# Mutating a helical minibinder against an Aspergillus crystallin-domain protein

The target was a beta/gamma crystallin "Greek key" domain-containing protein from Aspergillus, and the sequence used may be just one domain of it.

Target sequence: MVRLAHAFVSLLGLSPFAMAQTIPQVTLWKDMYYEGDSVQVPADNHCHALSEFQPDLTRQVSSIQIPDGIQCYLTEWECLGIIDDADTKIIGSPGISSLYNVDFNNKLVNIACLTPA

The site combined strand residues, including Tyr73, Ile90, Ala112 and Leu114, with loops at Asn45 to Cys47, Cys79 to Ile82 and Thr115 to Ala117. Asp85 added a negative charge. The binder, 88 residues long, met this surface with its first two helices.

Starting binder: NKMEKLEEKAIEAGFIRFNVLLHDMLKEKGVEEKEKKEKVAEKFQEFRNEFEEKVNKIESEKELKKYRRKAMKEAKELLEKLIEEVLQ

The two are predicted to dock like this:
């Protein structure tokens, strides 16, 4: 007596385009040289707290990949205040392989990535 | 309402772009002293307040886009003046 069981299929459609394709994505990496845990942040002209994302890489980012035409405003504090440059960095395409190079390793809390004006 | 949301987004994006412009111009002009940077930023805050007030009074998407471009030019001109004042 043989019982045929058909195991169906996990339909985990993990689309790399969960965001709309017209919104560029910036990739934040936990380790230098684009290694370790990562998260994508939309370049949508808005301030995003890293805590909005999974994984939450607040104060754990060491490298950033930025697509062409995008410039990102990085801060340890609030995006909308006028902030001393010691607490902020501005990084454009293609990003930075080590935030140690700008004394900002593991400091990122809020990011705003801007499309061209 | 749709227009209110567009205005909120415009204010947020505008403030971020103004902060980027401030940092870029301070670096370009060689302003490194914390006190001078803070003085420029403080005086520039009045411009940010004015921008927000004007955006909130705009009733059309077309005029909002036009004003945003004008405001970026005005911000640059104001920052040039403020930076020259602290470098004298």
């Amino acid at each position: 007596m043989v019982r045929l069981a058909h195991a169906f299929v996990s339909l985990l459609g993990l689309s790399p385009f969960a965001m709309a394709q017209t919104i560029p994505q910036v990739t934040l990496w936990k380790d230098m040289y684009y290694e370790g845990d990562s998260v994508q942040v939309p370049a949508d002209n808005h301030c995003h707290a890293l805590s909005e994302f999974q994984p939450d890489l607040t104060r754990q980012v060491s490298s950033i990949q930025i697509p062409d035409g995008i410039q990102c405003y990085l801060t340890e504090w609030e995006c909308l205040g006028i902030i001393d440059d010691a607490d902020t960095k501005i990084i454009g395409s293609p990003g930075i392989s080590s935030l140690y190079n700008v004394d900002f390793n593991n400091k990122l809390v809020n990011i705003a990535c801007l499309t061209p004006a | 309402n749709k227009m209110e949301k567009l205005e909120e987004k415009a204010i947020e994006a505008g403030f971020i772009r103004f902060n980027v412009l401030l940092h870029d111009m301070l670096k370009e002009k060689g302003v490194e002293e914390k006190e001078k940077k803070e003085k420029v930023a403080e005086k520039f805050q009045e411009f940010r307040n004015e921008f927000e007030e004007k955006v909130n009074k705009i009733e059309s998407e077309k005029e909002l886009k036009k004003y945003r471009r004008k405001a970026m030019k005005e911000a640059k001109e104001l920052l040039e003046k403020l930076i020259e004042e602290v470098l004298q």

All structures and binding outcomes here were predicted by computer, and none was measured in an assay. Each design was made from, and compared with, the best one so far, called the parent.

## 1. Gln45 to isoleucine

Isoleucine in place of the binder's Gln45 left computed binding about level. On helix 2, the glutamine had rested against the target's Ile82, while isoleucine found no lasting partner. That contact apparently mattered little, and the parent stayed.

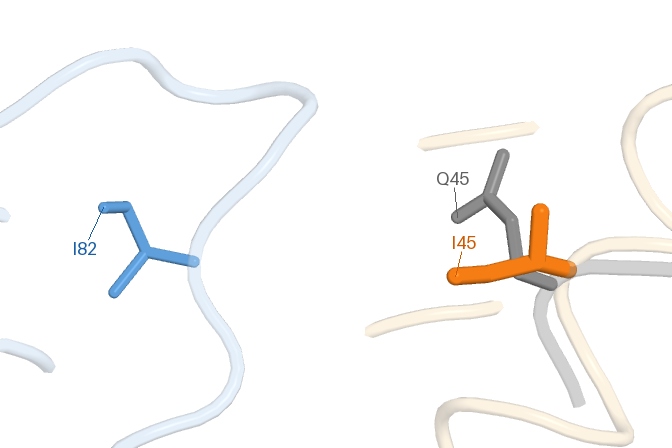
Isoleucine in place of Gln45 near Ile82, with the old side chain in gray, the new one in orange and target residues in blue. These views use one predicted model apiece and draw its polar contacts as dashes; a bond that most other predictions lack is treated as absent in the text.

## 2. Glu12 to glutamine

With glutamine in place of Glu12 on helix 1, predicted affinity decreased. The glutamate had hydrogen-bonded to the target's His46 and the backbone of Cys47, while lying against His46 and Leu80. The variant could not be placed reliably and was dropped. Glutamine is similar in size but neutral, so the charge may have mattered.

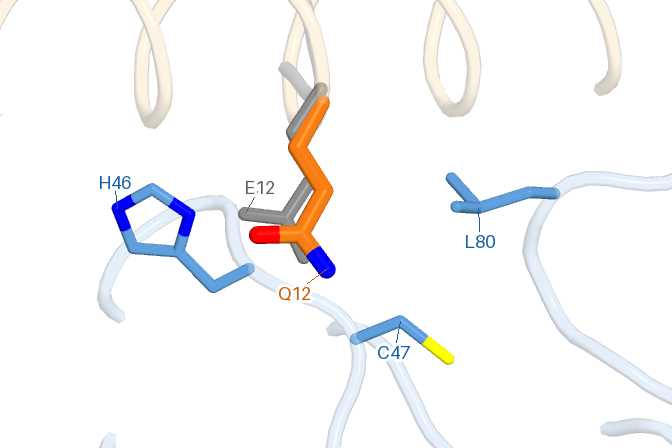
Glutamine in place of Glu12, with the target's His46, Cys47 and Leu80.

## 3. Glu12, Val20, Gln45 and Arg48 together

This design had lysine in place of Glu12, alanine in place of Val20, serine in place of Gln45 and glutamine in place of Arg48. The predicted effect was negative, and it was discarded.

Besides Glu12's hydrogen bonds, the mutations put at risk Val20's packing against the target's Tyr73 and Ile90, Gln45's contact with Ile82, and Arg48's hydrogen bond to the Leu80 backbone. No dependable complex emerged, and blame could not be assigned to any one mutation.

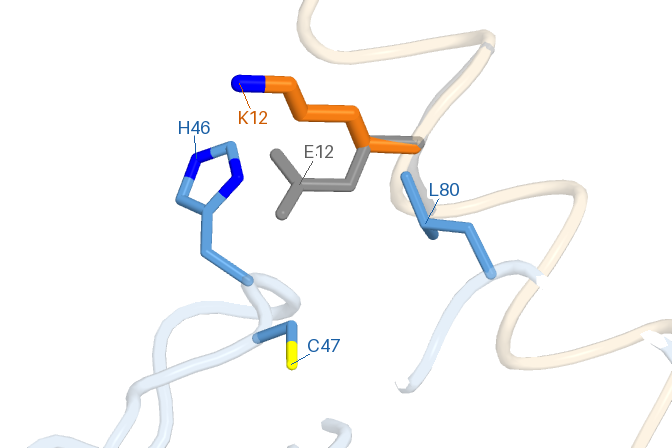
Lysine in place of Glu12, laid onto the parent's pose beside the target's His46, Cys47 and Leu80.

## 4. Arg17 to leucine

Leucine in place of Arg17 made the binder less likely to bind, by the model. From helix 1, arginine had hydrogen-bonded to the target's Asn45 and the Thr115 backbone, and lain along Leu114 and Ala117. Leucine has neither the reach nor the side-chain donors for those bonds, which probably explains the loss. Its binding position was uncertain, and Arg17 stayed.

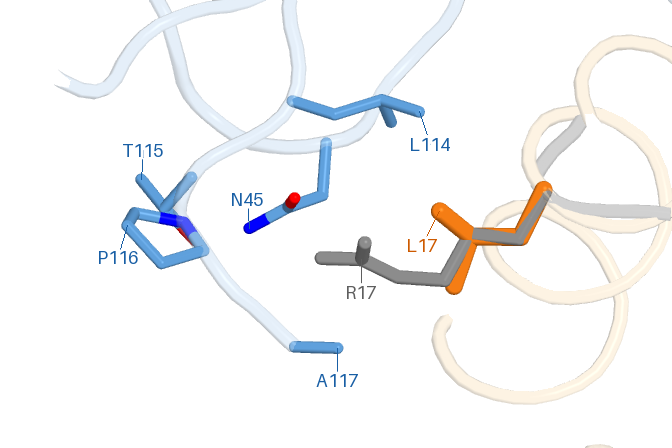
Leucine in place of Arg17, overlaid on the parent's pose near the target's Asn45 and Leu114 to Ala117.

## 5. Lys9 to serine

Serine in place of Lys9 was computed to be roughly neutral. The long lysine on helix 1 had leaned on the target's His46, which serine only grazed. This packing seemed dispensable, but with nothing gained the parent was kept.

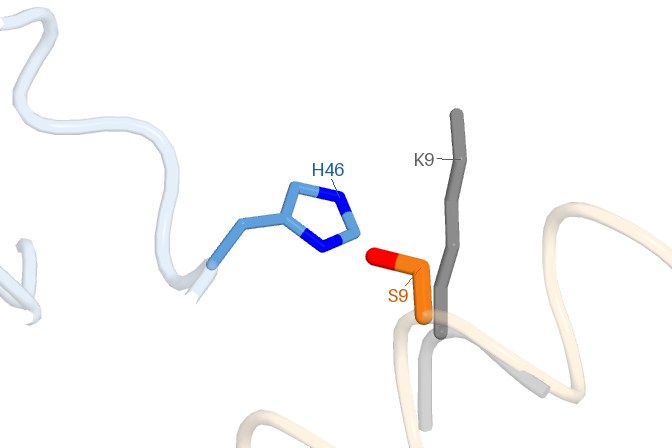
Serine in place of Lys9, beside the target's His46.

## 6. His23 to isoleucine

Computed binding went up with isoleucine in place of His23. At this helix 1 position, histidine had packed against the target's Ile90, and isoleucine reached both Ile90 and Ile83. A branched hydrocarbon plausibly suited these nonpolar neighbors better than a polar ring did. This design became the parent.

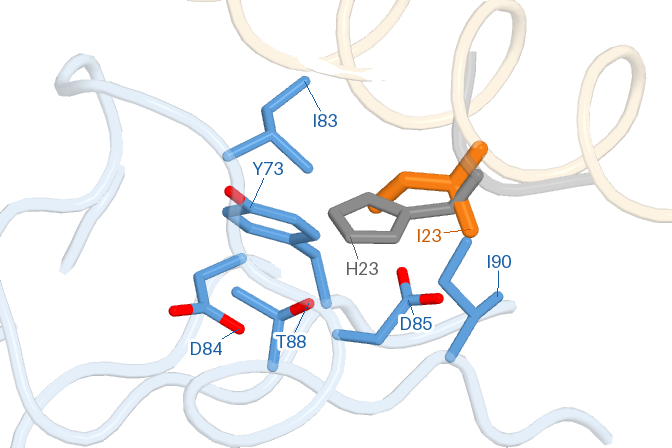
Isoleucine in place of His23, with target residues including Tyr73, Ile83 and Ile90.

## 7. Ala13 to lysine

Lysine in place of Ala13 was computed to be strongly unfavorable. The alanine, on helix 1, had sat against the target's Asn45, and the variant gave no trustworthy binding position. Lysine added bulk and positive charge, but this result could not separate the two. The mutation was dropped.

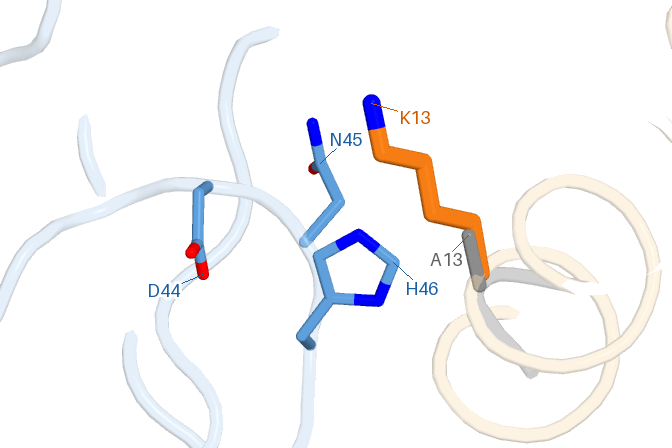
Lysine in place of Ala13, laid onto the parent's pose by the target's Asp44, Asn45 and His46.

## 8. Glu12 to leucine

Predicted affinity decreased sharply with leucine in place of Glu12. A hydrocarbon side chain cannot reproduce glutamate's hydrogen bonds to the target's His46 and Cys47 backbone, and the model did not settle on a complex. Nonpolar packing alone seemed a poor substitute, so Glu12 remained.

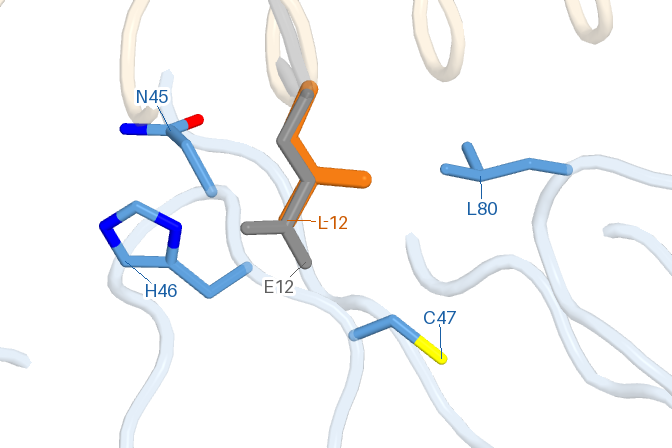
Leucine in place of Glu12, overlaid on the parent's pose near the target's His46, Cys47 and Leu80.

## 9. Phe15 to leucine

For leucine in place of Phe15, the predicted effect was positive. Both side chains only brushed the target's Leu80 from helix 1, so the contacts did not explain the gain. Leucine is smaller and favors helices, which might have helped the binder settle. It was carried forward with Ile23.

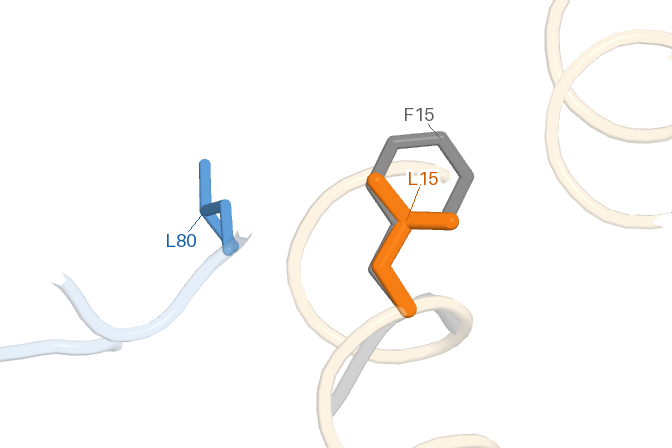
Leucine in place of Phe15, next to the target's Leu80.

## 10. Glu12 to glutamine on the newer parent

Glutamine in place of Glu12, now alongside Leu15 and Ile23, made computed binding go down. This time the complex could be read. Glutamine still packed against the target's His46 and Leu80 and bonded to the Cys47 backbone, but the hydrogen bond to His46 was gone. That suggested the histidine was better served by a carboxylate, and the parent stood.

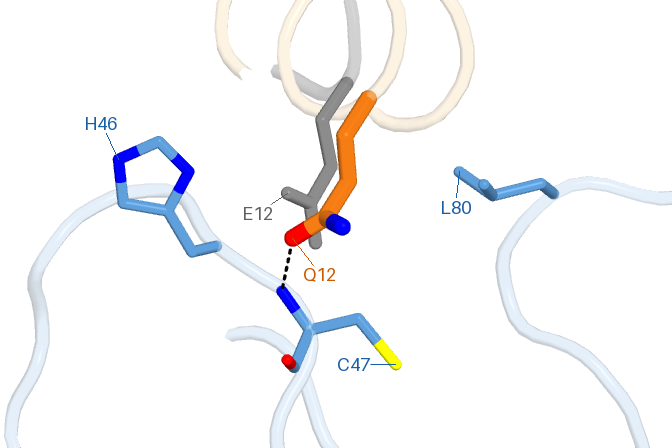
Glutamine in place of Glu12 on the newer parent, with the target's His46, Cys47 and Leu80.

## 11. Arg48 to valine

With valine in place of Arg48, the binder was much less likely to bind, by the model. Arginine had stretched from helix 2 to hydrogen-bond with the backbone of the target's Leu80 and rest on Ile82. Short, nonpolar valine presumably could not maintain this tie to the loop. The variant had no reliable binding position and was set aside.

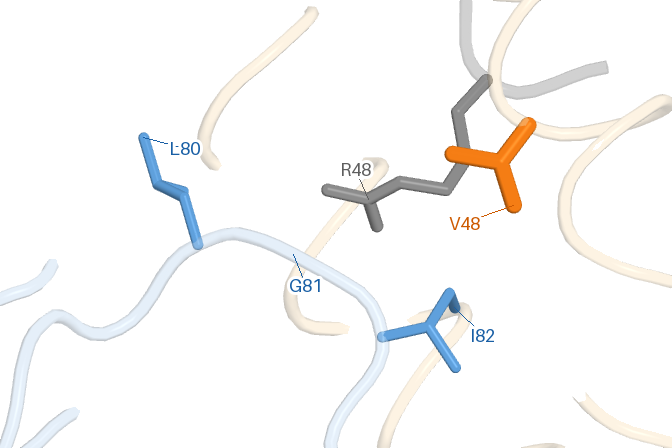
Valine in place of Arg48, near the target's Leu80, Gly81 and Ile82.

## 12. Ile16 to tyrosine

Tyrosine in place of Ile16 had a large negative predicted effect. This helix 1 isoleucine had nestled among the target's Cys47, Tyr73, Leu80, Ala112 and Leu114. A bigger, rigid ring with a hydroxyl was probably too much for that snug, largely nonpolar pocket, although no firm complex was available to check. Ile16 was retained.

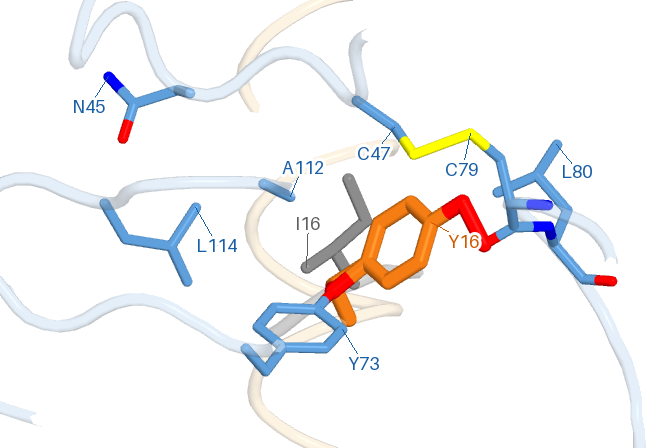
Tyrosine in place of Ile16, among target residues including Cys47, Tyr73, Leu80, Ala112 and Leu114.

## 13. Lys34 to histidine

Predicted affinity hardly moved with histidine in place of Lys34. The lysine on helix 2 had no persistent contact with the target, and histidine merely skimmed its Asp84. The position looked peripheral, and the parent was unchanged.

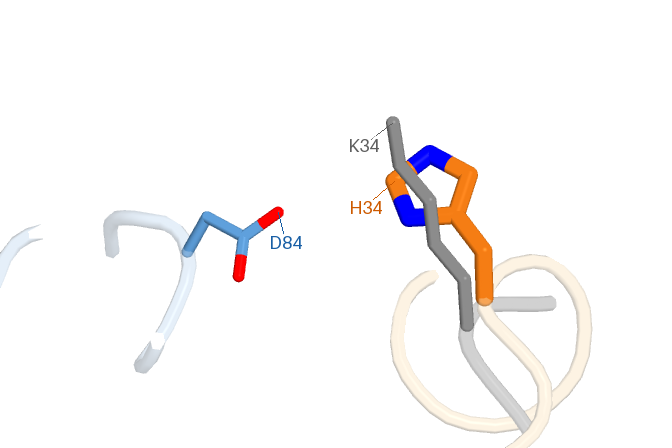
Histidine in place of Lys34, near the target's Asp84.

## 14. Asn19 to serine

Serine in place of Asn19 was computed to be unfavorable. On helix 1, asparagine had packed against the target's Tyr73 and hydrogen-bonded to it and to the backbones of Cys79 and Gly81. Serine made only glancing contact with Tyr73 and Ile83, and the binder's Arg48 also lost its bond to the Leu80 backbone. The longer amide probably helped hold this whole loop against the binder, so it stayed.

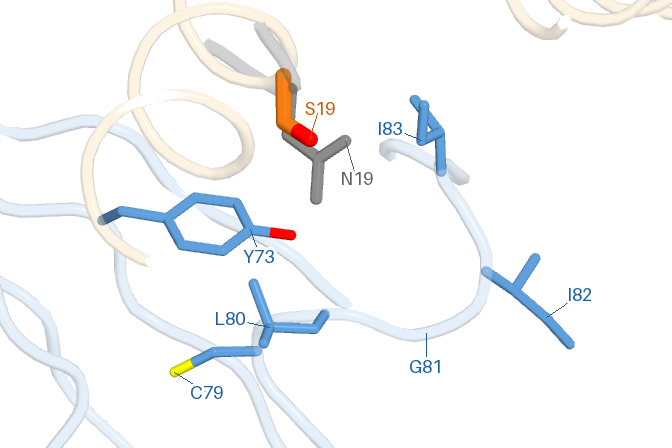
Serine in place of Asn19, with the target's Tyr73 and Cys79 to Ile83.

## 15. Glu12 to aspartate

Computed binding went down with aspartate in place of Glu12. Aspartate kept the charge, yet it lost the hydrogen bonds to the target's His46 and Cys47 and scarcely reached Leu80. It is one carbon shorter, so length apparently mattered as well as charge. It was not kept.

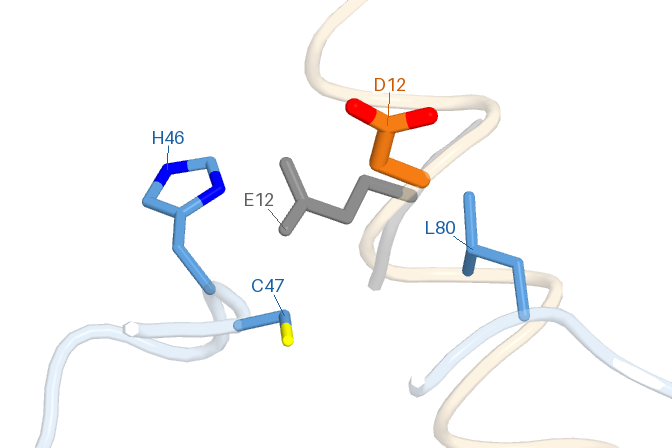
Aspartate in place of Glu12, beside the target's His46, Cys47 and Leu80.

## 16. Glu12 to lysine

Lysine in place of Glu12, this time alone, made predicted affinity decrease steeply. It exchanged the hydrogen-bond acceptor facing the target's His46 and Cys47 backbone for a positively charged donor, a likely mismatch, and no credible complex was found. It may also have contributed to the loss in design 3. The parent remained.

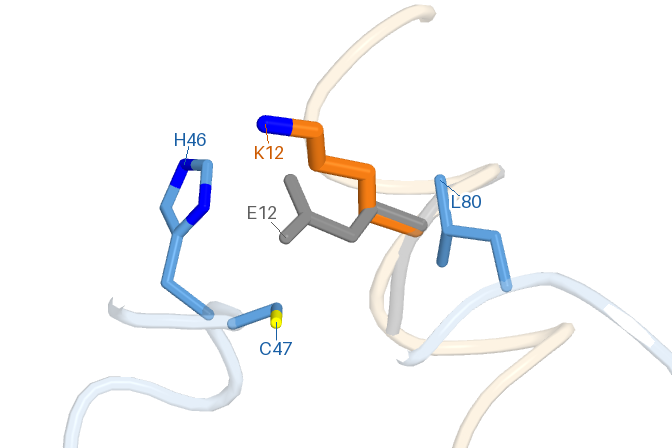
Lysine in place of Glu12, laid onto the parent's pose near the target's His46, Cys47 and Leu80.

## 17. Ala13 to glutamate

Glutamate in place of Ala13 made the binder more likely to bind, by the model. Like alanine, it packed against the target's Asn45, so the contacts offered no explanation. Bulk alone now seemed an unlikely cause of lysine's result in design 7. One possibility was that the binder's Lys9 and Arg17, each a helical turn away, favored a negative neighbor over a positive one. Glu13 joined the parent.

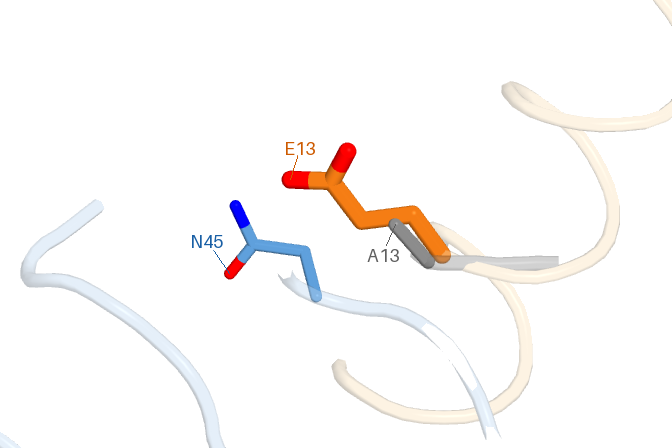
Glutamate in place of Ala13, beside the target's Asn45.

## 18. Asp24, Glu53, Met72 and Leu87 together

This design had threonine in place of Asp24, lysine in place of Glu53, leucine in place of Met72 and glutamine in place of Leu87. The combination was computed to be favorable and was kept.

On helix 1, Asp24's hydrogen bond to the target's Gln71 gave way to a faint contact between Thr24 and Ile90. Leu72 on helix 3 grazed the target's Ala117, where methionine had made no steady contact, and the binder's Arg17 gained packing against Ala117. Positions 53 on helix 2 and 87 on helix 3 had no lasting target contact before or after. No single mutation could be credited.

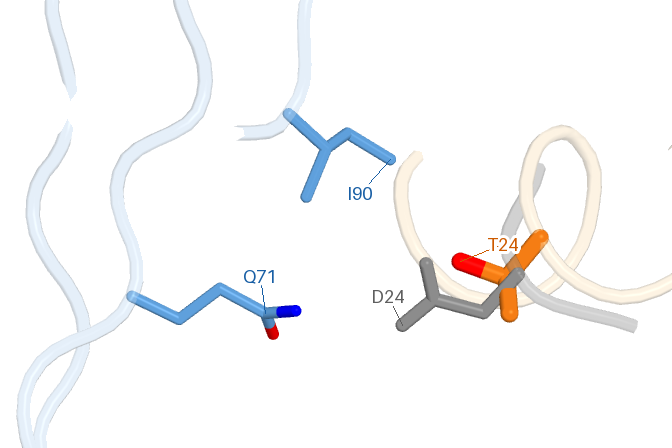
Threonine in place of Asp24, with the target's Gln71 and Ile90.

## The final design

Design 18 was the best overall, carrying Glu13, Leu15, Ile23, Thr24, Lys53, Leu72 and Gln87. Its predicted binding was far better than that of the starting binder, and its interface was modelled with confidence.

Final binder: NKMEKLEEKAIEEGLIRFNVLLITMLKEKGVEEKEKKEKVAEKFQEFRNEFEKKVNKIESEKELKKYRRKALKEAKELLEKLIEEVQQ

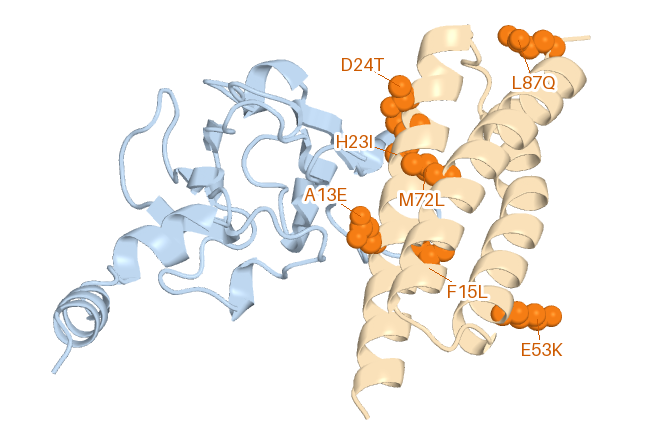
The final complex, with the target in pale blue, the binder in pale orange and the side chains that differ from the start as orange spheres.

## What this target wants from a binder

The predictions favored a helix 1 with aliphatic side chains along the nonpolar surface: Ile16 in the pocket by the target's Tyr73, Leu80 and Leu114, Ile23 against Ile90, and Leu15 beside Leu80. The binder's Val20 also covered Tyr73 and Ile90, though it was never changed alone.

Around that core, they favored polar side chains long enough to reach the target's loops. These were Glu12 for His46 and the Cys47 backbone, Arg17 for Asn45 and the Thr115 backbone, Asn19 for Tyr73 and the Cys79 backbone, and Arg48 for the Leu80 backbone. Glutamate was preferred at binder position 13. The binder's Lys37 formed a salt bridge with Asp85, but its importance was untested.

By the model, the things to avoid were any of the tested replacements for Glu12, lysine at 13, a bulky ring like tyrosine at 16, serine at 19, and shorter nonpolar residues in place of Arg17 or Arg48. Binder positions 9, 34 and 45 each tolerated the single mutation tried there.